# A nanobody against the YfcE family phosphodiesterase of Beduini massiliensis

Target sequence: MKIIIMSDSHLKNETVMAIIAHYPDADCYIHCGDVGKPMDQAGIPNFYIVKGNNDYSDFPKELLLTIDHKQFFITHGDPYQVDLGLNELYHTAQQKQADYVLYGHTHHPNQQVINSITFINPGSVAFPRGGQIFVPCYCVLEDDTCHFFHAKTFENIDHLFEPKKRVSLFKRLFGK

Starting nanobody, numbered sequentially along the chain: EVQLVESGGGLVQAGGSLRLSCVASGITISGRAMAWYRQPPGNERDWVATIAGDRIRYADSVKGRFTVSRDNAKNTLYLQMNSLEPEDTATYYCWDSIDDIWGQGTLVTVSS

A model of the two together, with the target as the first chain:
């Protein structure tokens, strides 16, 4: 199963459509909120959008989907104060018996597992926020593994999540 | 300076055909995600088609009638429009993902 996960596009519907076009054979497309304007979902099967704090469109506030026998809890995350951490979101995810939690809001791409629940934030396809991962991005969940991609070039960017290699002082002083 | 310039619009009878061109300068379009959008009079811009690499997706309203193609040697994106209907009347815009730029548009008028 292949799921394309996007978020926080903030009026850049064209970027969302370009990502969807790049993956014509995906089983599902999920947008975790803050589209910022209407988005035409007609003609795109299995395209789900949840409402973010900057959305006025009639998107559902959250979704609970069963995909490949796994429970996906999808929310923008703002109702659960995800800027402060995942504690509230985790509590709700447990009550919903979720296997996956897909959220947004922070514009920070992240993947972590807490007590067998996988939390995925795809970042922002349009407006990344500061930190180590400062590129517009989305993720692809395939075979229980989430991989991150640059929203405009579609290049894999998983390497940006690795710890930076330390260069010895000796190498820096003497060039390469 | 990065520019996209659309051309090929005009007046055509229902059932007719037109080919639109989008010539890019200041960028190389090869491999880029690009799209055609249209704005009917008095309405918002509507998605028509997107090309991303070798993959193309079309809006349901144009599937089977419109074809997107790309000529990398001429740095030009095309929209071949066949079996035109009055509802296809709009200003057609070209868009580039990486630089997030639009052309000025070319007007297509389909008369009944």
């Amino acid at each position: 199963m292949k799921i394309i996960i996007m978020s926080d596009s903030h009026l850049k519907n064209e970027t969302v459509m370009a990502i969807i076009a790049h993956y014509p054979d995906a089983d599902c497309y999920i947008h975790c909120g803050d589209v910022g304007k209407p988005m035409d979902q007609a003609g795109i099967p299995n395209f789900y959008i949840v409402k973010g704090n900057n959305d006025y469109s009639d998107f559902p506030k959250e979704l609970l989907l069963t995909i490949d026998h796994k429970q996906f809890f999808i929310t923008h995350g703002d109702p659960y104060q995800v800027d402060l951490g995942l504690n509230e979101l985790y509590h709700t995810a447990q009550q919903k018996q979720a296997d996956y939690v897909l959220y947004g809001h922070t514009h920070h791409p992240n993947q972590q597992v807490i007590n067998s629940i996988t939390f995925i934030n795809p970042g922002s396809v349009a407006f990344p926020r500061g930190g180590q991962i400062f590129v517009p991005c989305y993720c692809v969940l395939e075979d229980d593994t989430c991989h991150f991609f640059h929203a405009k070039t579609f290049e894999n960017i998983d390497h940006l999540f690795e710890p930076k290699k330390r260069v010895s002082l000796f190498k820096r002083l003497f060039g390469k | 300076e990065v520019q996209l310039v659309e051309s090929g619009g005009g007046l055509v009878q229902a059932g007719g055909s037109l080919r639109l061109s989008c010539v890019a300068s200041g960028i190389t379009i090869s491999g880029r995600a690009m799209a055609w959008y249209r704005q009917p009079p008095g309405n918002e811009r509507d998605w028509v088609a997107t090309i991303a690499g070798d993959r193309i997706r079309y809006a349901d309203s144009v599937k089977g009638r419109f074809t997107v193609s790309r000529d990398n040697a001429k740095n030009t994106l095309y929209l071949q429009m066949n079996s035109l209907e009055p509802e296809d009347t709009a200003t057609y815009y070209c868009w580039d993902s990486i630089d997030d730029i639009w052309g000025q548009g070319t007007l297509v008028t389909v008369s009944s």

All structures and binding effects described here come from computational prediction, not laboratory measurement.

## The binder's loops and the target's helix

Here's my read on the binder replacements A52→G + R55→Q: a large predicted loss in affinity against the starting design, our first baseline. Binder A52 rests against target H22, while binder R55 touches H22 and P24 and hydrogen-bonds to the H22 backbone. The variant has no reliable placement on the target, perhaps because both supports for H22 change together.

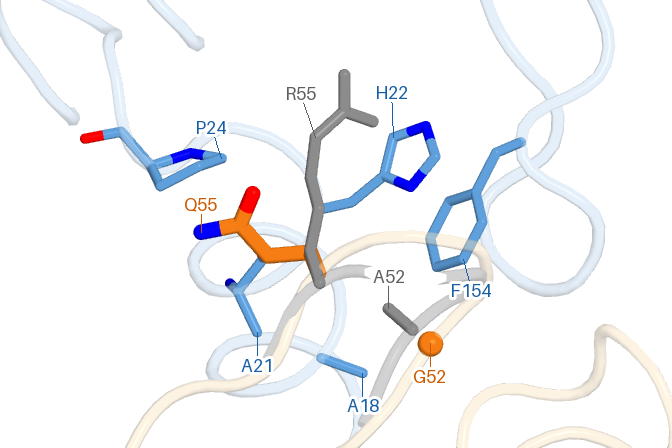
R55→Q + A52→G is overlaid on the baseline pose near target H22 and P24, with old side chains gray, new ones orange and target residues blue. In every panel, a dashed line is a polar contact in that particular model; some don't hold up in repeat predictions, and the text doesn't count them.

Where T50→D + S97→V + I98→S is made, predicted affinity falls steeply. Binder T50 sits against target A18 and A21, whereas S97 and I98 in CDR3 only graze target K152. Burying a charge against two alanines is a plausible cost, but the design yields no dependable complex to confirm it.

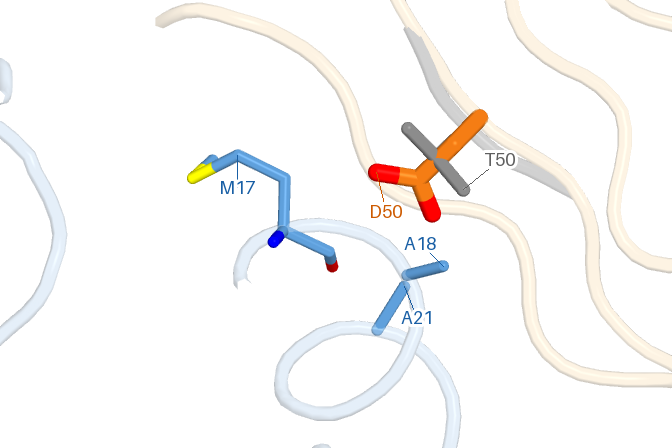
T50→D is overlaid on the baseline pose beside target M17, A18 and A21.

Versus the baseline, the A33→V + R57→S variant is predicted to be much the weaker binder. A33 in CDR1 meets target F154, and R57 in CDR2 lies along target I20 and A21 while hydrogen-bonding to Y29. Valine may crowd the first site, or serine may leave the second uncovered; either could explain why the docking becomes uncertain.

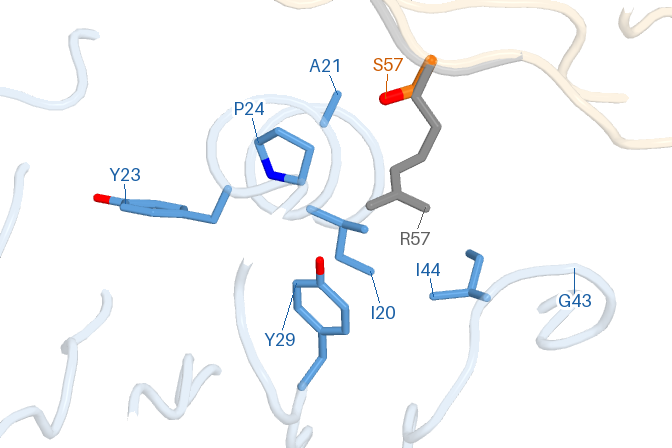
R57→S is overlaid on the baseline pose near target I20, A21 and Y29.

What R55→K + W95→N + S97→Y produces is far weaker predicted binding, with no settled pose. It removes the binder's broad tryptophan ring from target E14 and A18, changes the hydrogen-bond donor to H22, and adds bulk near K152. These effects cannot be separated here.

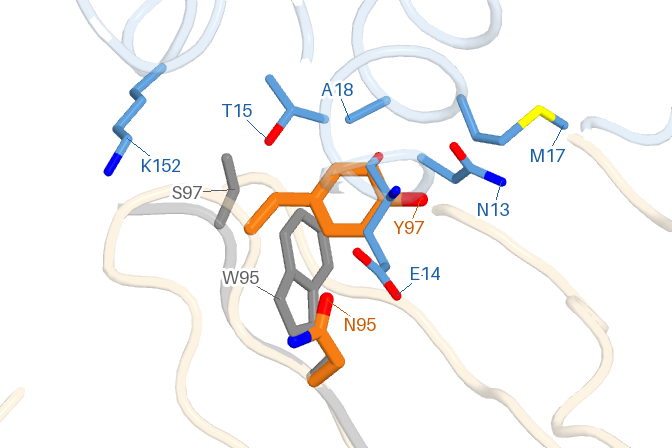
S97→Y + W95→N is overlaid on the baseline pose near target E14, A18 and K152.

My read on R55→V + R57→W + D100→W is a large predicted loss. Both binder arginines make hydrogen bonds in the baseline, and binder D100 forms a salt bridge with target K12. Largely hydrophobic side chains are unlikely to reproduce those interactions, and no convincing complex emerges.

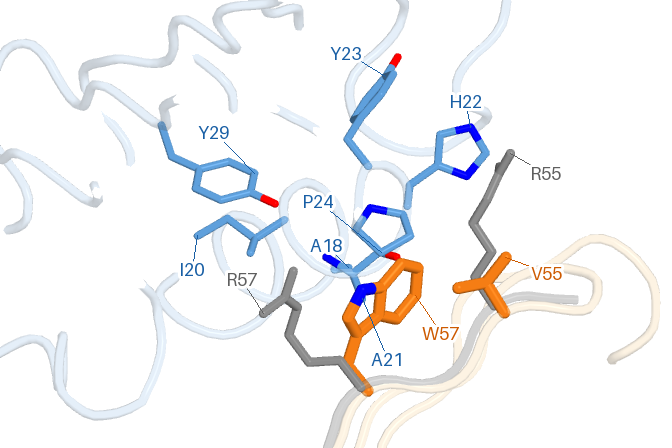
R57→W + R55→V is overlaid on the baseline pose near target I20, H22, P24 and Y29.

With R55→Y + R57→Q, computed affinity again drops sharply and the pose is unresolved. Both new side chains can form hydrogen bonds, so polarity alone seems insufficient to stand in for the arginines along target I20 to P24.

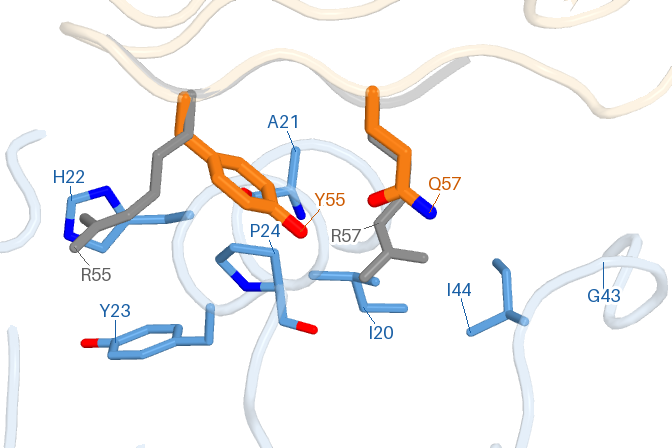
R57→Q + R55→Y is overlaid on the baseline pose near target I20, A21, H22 and P24.

Against the baseline, A52→Y + W95→S is expected to bind far more weakly. Tyrosine may not fit where binder A52 meets target H22, and serine is too small to cover target E14 and A18 as binder W95 does. The model cannot place this design with confidence.

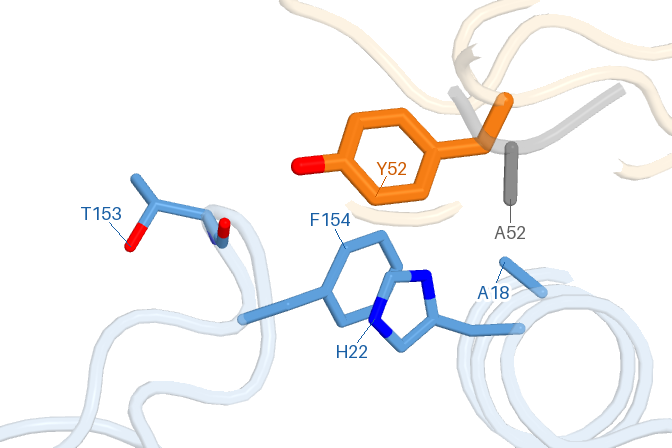
A52→Y is overlaid on the baseline pose near target A18, H22 and F154.

What R55→N produces on its own is much tighter predicted binding, and it becomes the baseline. The binder's asparagine keeps the contact with target P24 but gives up the hydrogen bond to the H22 backbone. The contacts do not explain the gain, though a shorter, less flexible side chain may cost less to hold in place.

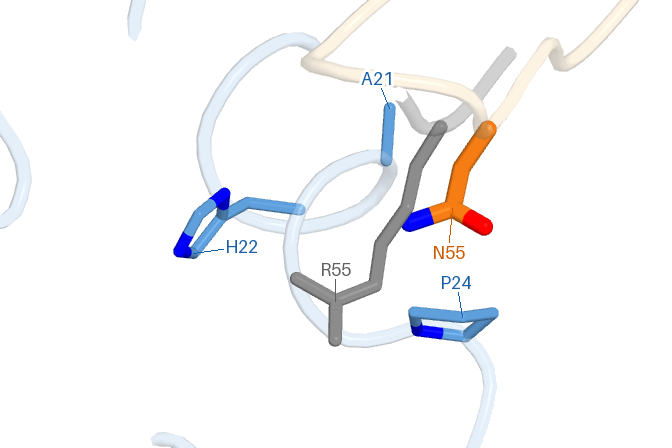
R55→N is shown beside target A21, H22 and P24.

## CDR3 and CDR2 around target A18, I20 and K152

Here's my read on R32→N + S97→L + I98→V: a large predicted loss against the new baseline. R32 in CDR1 has no consistent target contact, while binder S97 and I98 only brush target K152, with S97 also near A18. Such light contacts do not explain why the pose becomes unreliable.

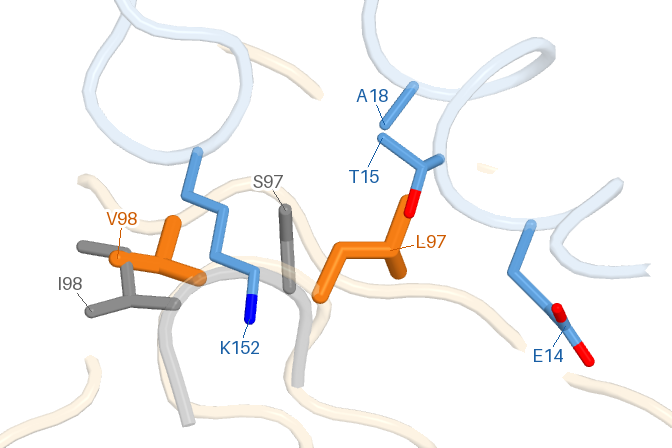
S97→L + I98→V is overlaid on the baseline pose near target T15, A18 and K152.

Where R57→S + S97→A is made, modelled affinity plunges and no clear docking remains. Serine cannot match binder R57's reach across target I20 and A21 to Y29. Both designs carrying R57→S have fared badly, which casts suspicion on it, although neither tests it alone.

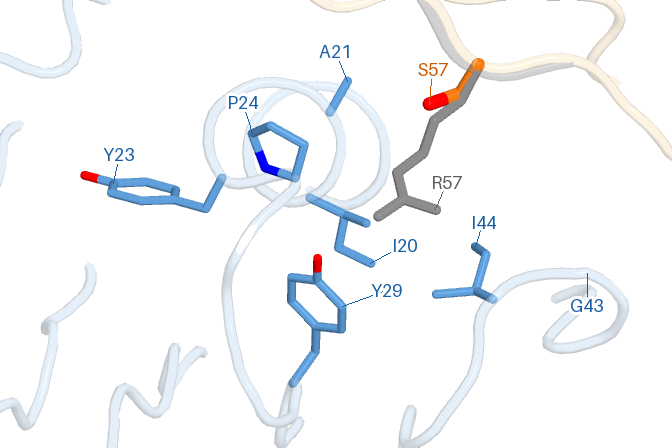
R57→S is overlaid on the baseline pose beside target I20, A21, Y29 and I44.

Versus the baseline, W95→Q is predicted to be a far weaker binder, with no trustworthy pose. This time the cause is isolated. The binder's tryptophan lies against target E14 and A18, and a flexible polar glutamine presumably cannot supply the same broad, flat surface.

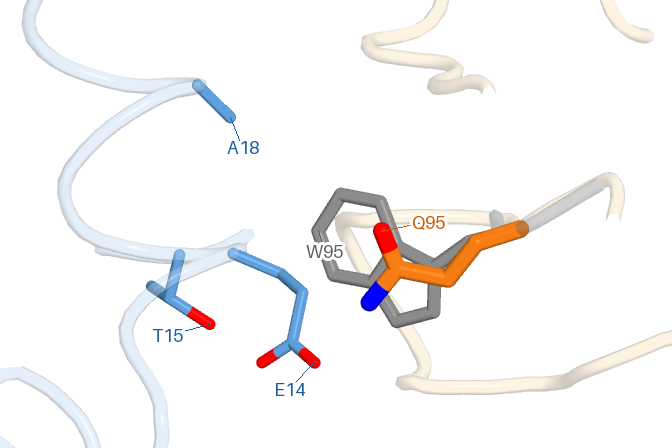
W95→Q is overlaid on the baseline pose near target E14, T15 and A18.

What I98→V produces is essentially unaltered predicted binding, so the baseline stays. Either side chain only skims target K152. Nearby, binder S97 gains a hydrogen bond to the K152 backbone while binder D100 approaches the like-charged target E14, changes that may offset each other.

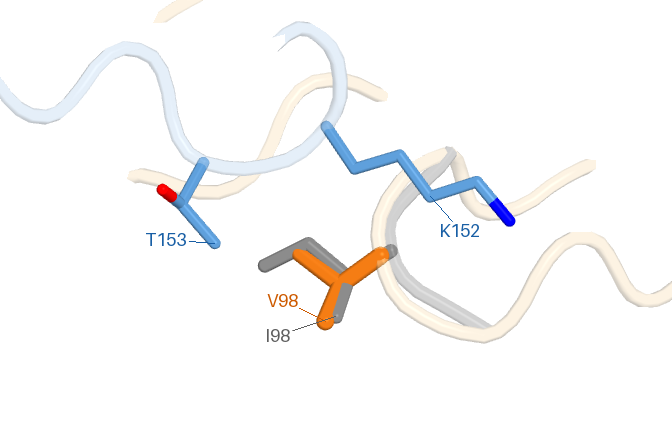
I98→V is shown beside target K152 and T153.

My read on R57→L + I98→V is a predicted gain, and both replacements carry forward. Since I98→V alone is neutral, leucine is the likely contributor. It loses the hydrogen bond to target Y29 but stays against I20 and A21, suggesting that nonpolar coverage matters more here. Binder D60 also comes to rest on target A42, and the changes around binder S97 and D100 recur.

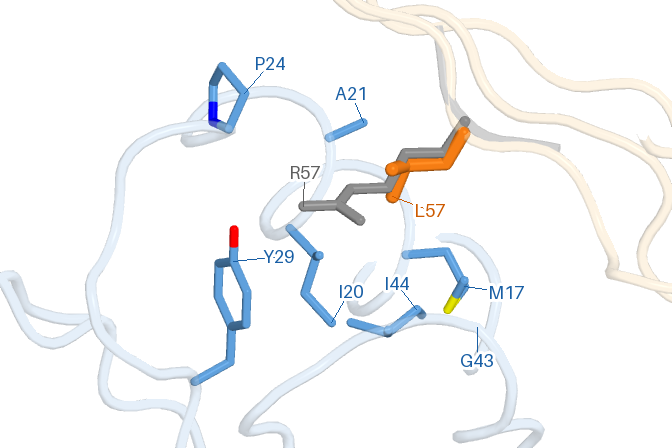
R57→L is shown among target I20, A21, Y29 and I44.

## The target's loops at K12, K152 and D40

Where N55→S + D100→L is made, predicted affinity falls a long way and the placement is uncertain. Leucine removes the binder's charge near target E14, but also its salt bridge to K12. Serine may meanwhile cover target P24 less well, so either replacement could be responsible.

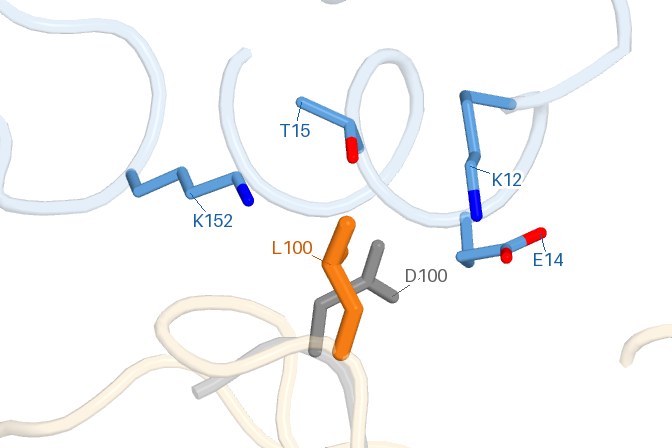
D100→L is overlaid on the baseline pose near target K12 and E14.

Versus the baseline, I56→T + S97→L + D99→Y is predicted to be the stronger binder, and all three replacements are kept. Binder S97 offers a hydrogen bond to the target K152 backbone; L97 nestles against T15, K152 and F154 and hydrogen-bonds to K152 through its own backbone. Binder K63 also gains a hydrogen bond to the target G43 backbone.

Binder positions 56 and 99 make no lasting target contact before or after, so leucine is the natural explanation, though it is not isolated. The result also points to R32→N as a possible cause of the earlier loss with S97→L + I98→V, bearing in mind that the backgrounds differ.

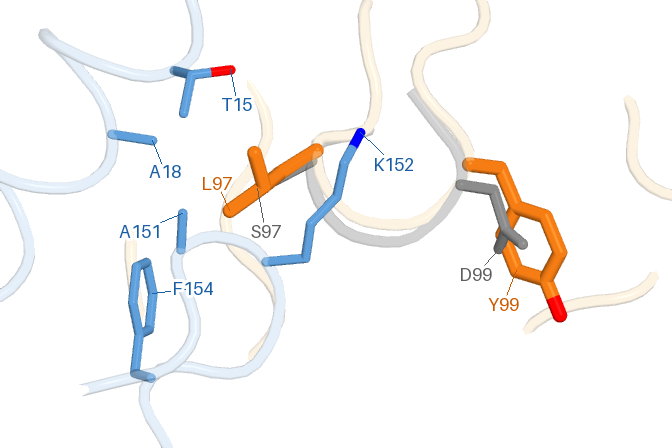
S97→L + D99→Y is shown near target T15, K152 and F154.

What L97→W produces is much weaker predicted binding, without a dependable pose. The space among target T15, K152 and F154 accommodates the binder's leucine but is probably too tight for a rigid double ring.

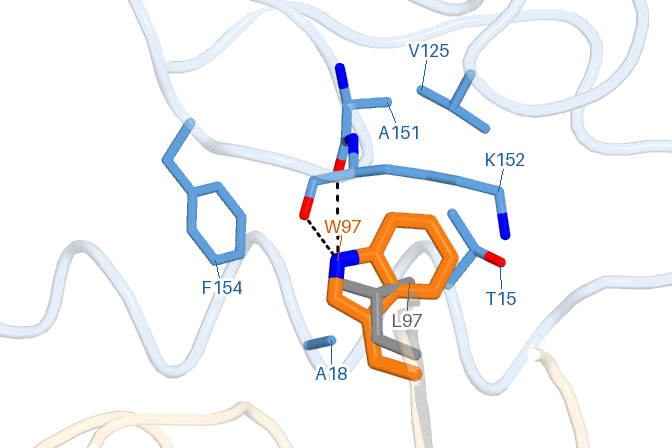
L97→W is shown near target T15, A18, K152 and F154.

Here's my read on V98→I + D100→H: a large predicted loss, again with uncertain docking. Binder residue 98 hardly reaches target K152, and isoleucine and valine have already scored alike there. The likelier cause is the mostly neutral histidine, which cannot preserve the salt bridge to target K12.

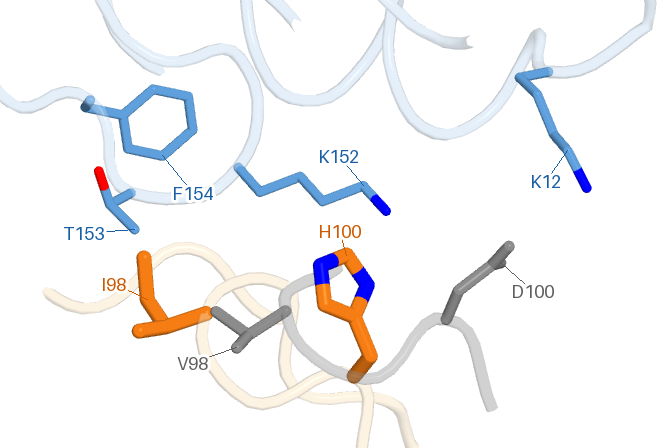
D100→H + V98→I is shown near target K12 and K152.

Where A59→P is made, computed affinity is about preserved, and the replacement is not kept. Alanine and proline both make only glancing contact with target D40. Binder Y37 gains a hydrogen bond to the target E14 backbone while binder D60 loses its contact with target A42, apparently an even trade.

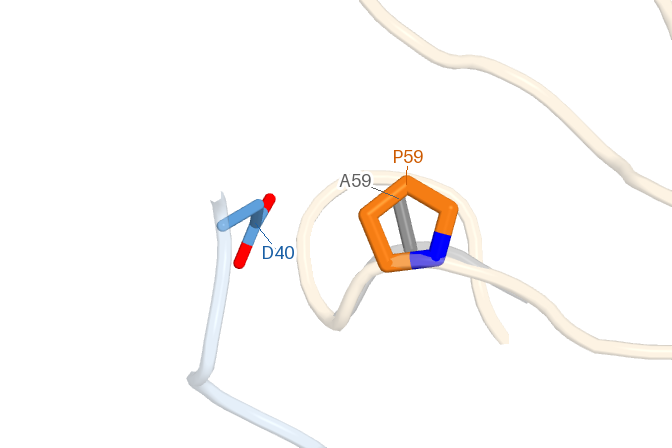
A59→P is shown beside target D40.

## The whole interface

The best design carries R55→N + I56→T + R57→L + S97→L + I98→V + D99→Y. It is predicted to bind far better than the starting nanobody, and its interface is modelled with confidence.

Final sequence: EVQLVESGGGLVQAGGSLRLSCVASGITISGRAMAWYRQPPGNERDWVATIAGDNTLYADSVKGRFTVSRDNAKNTLYLQMNSLEPEDTATYYCWDLVYDIWGQGTLVTVSS

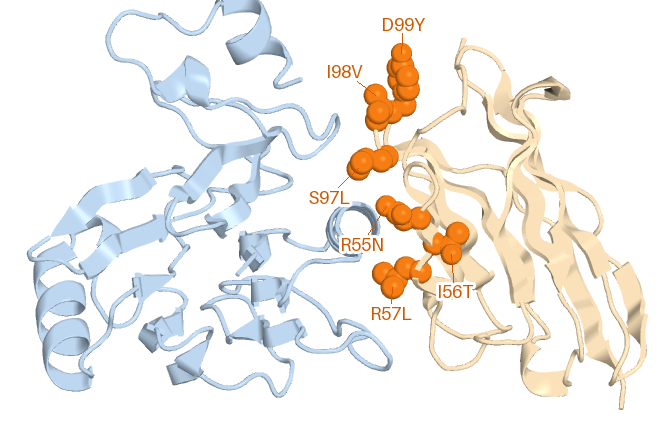
The final complex shows the target in pale blue and the binder in pale orange, with side chains that differ from the start as orange spheres.

The predictions favor close, largely nonpolar coverage of the target helix from E14 to H22. Binder W95, over E14 and A18, has the clearest case for being retained. In CDR2, they favor leucine at 57 against target I20, A21 and I44, and asparagine at 55, which in the final model touches P24 and hydrogen-bonds to the A21 backbone. The small binder residues A33, T50 and A52 seem best left alone, although they were changed only in combinations.

At the target's loops, the predictions favor a medium-sized hydrophobic side chain such as leucine at binder 97, toward K152 and F154, and aspartate at binder 100 to pair with K12. Binder 98 accepts valine or isoleucine. The binder's framework contributes too, though untested by replacement: Y37 and W102 meet target E14, W47 meets M17, D40 and I44, and D60 and K63 hydrogen-bond to the G43 backbone.

The predictions argue most directly against glutamine at binder 95 and tryptophan at 97. On the less certain evidence of combined replacements, they also discourage other small polar residues at 95, serine at 57, aspartate at 50, asparagine at 32 and losing the negative charge at 100.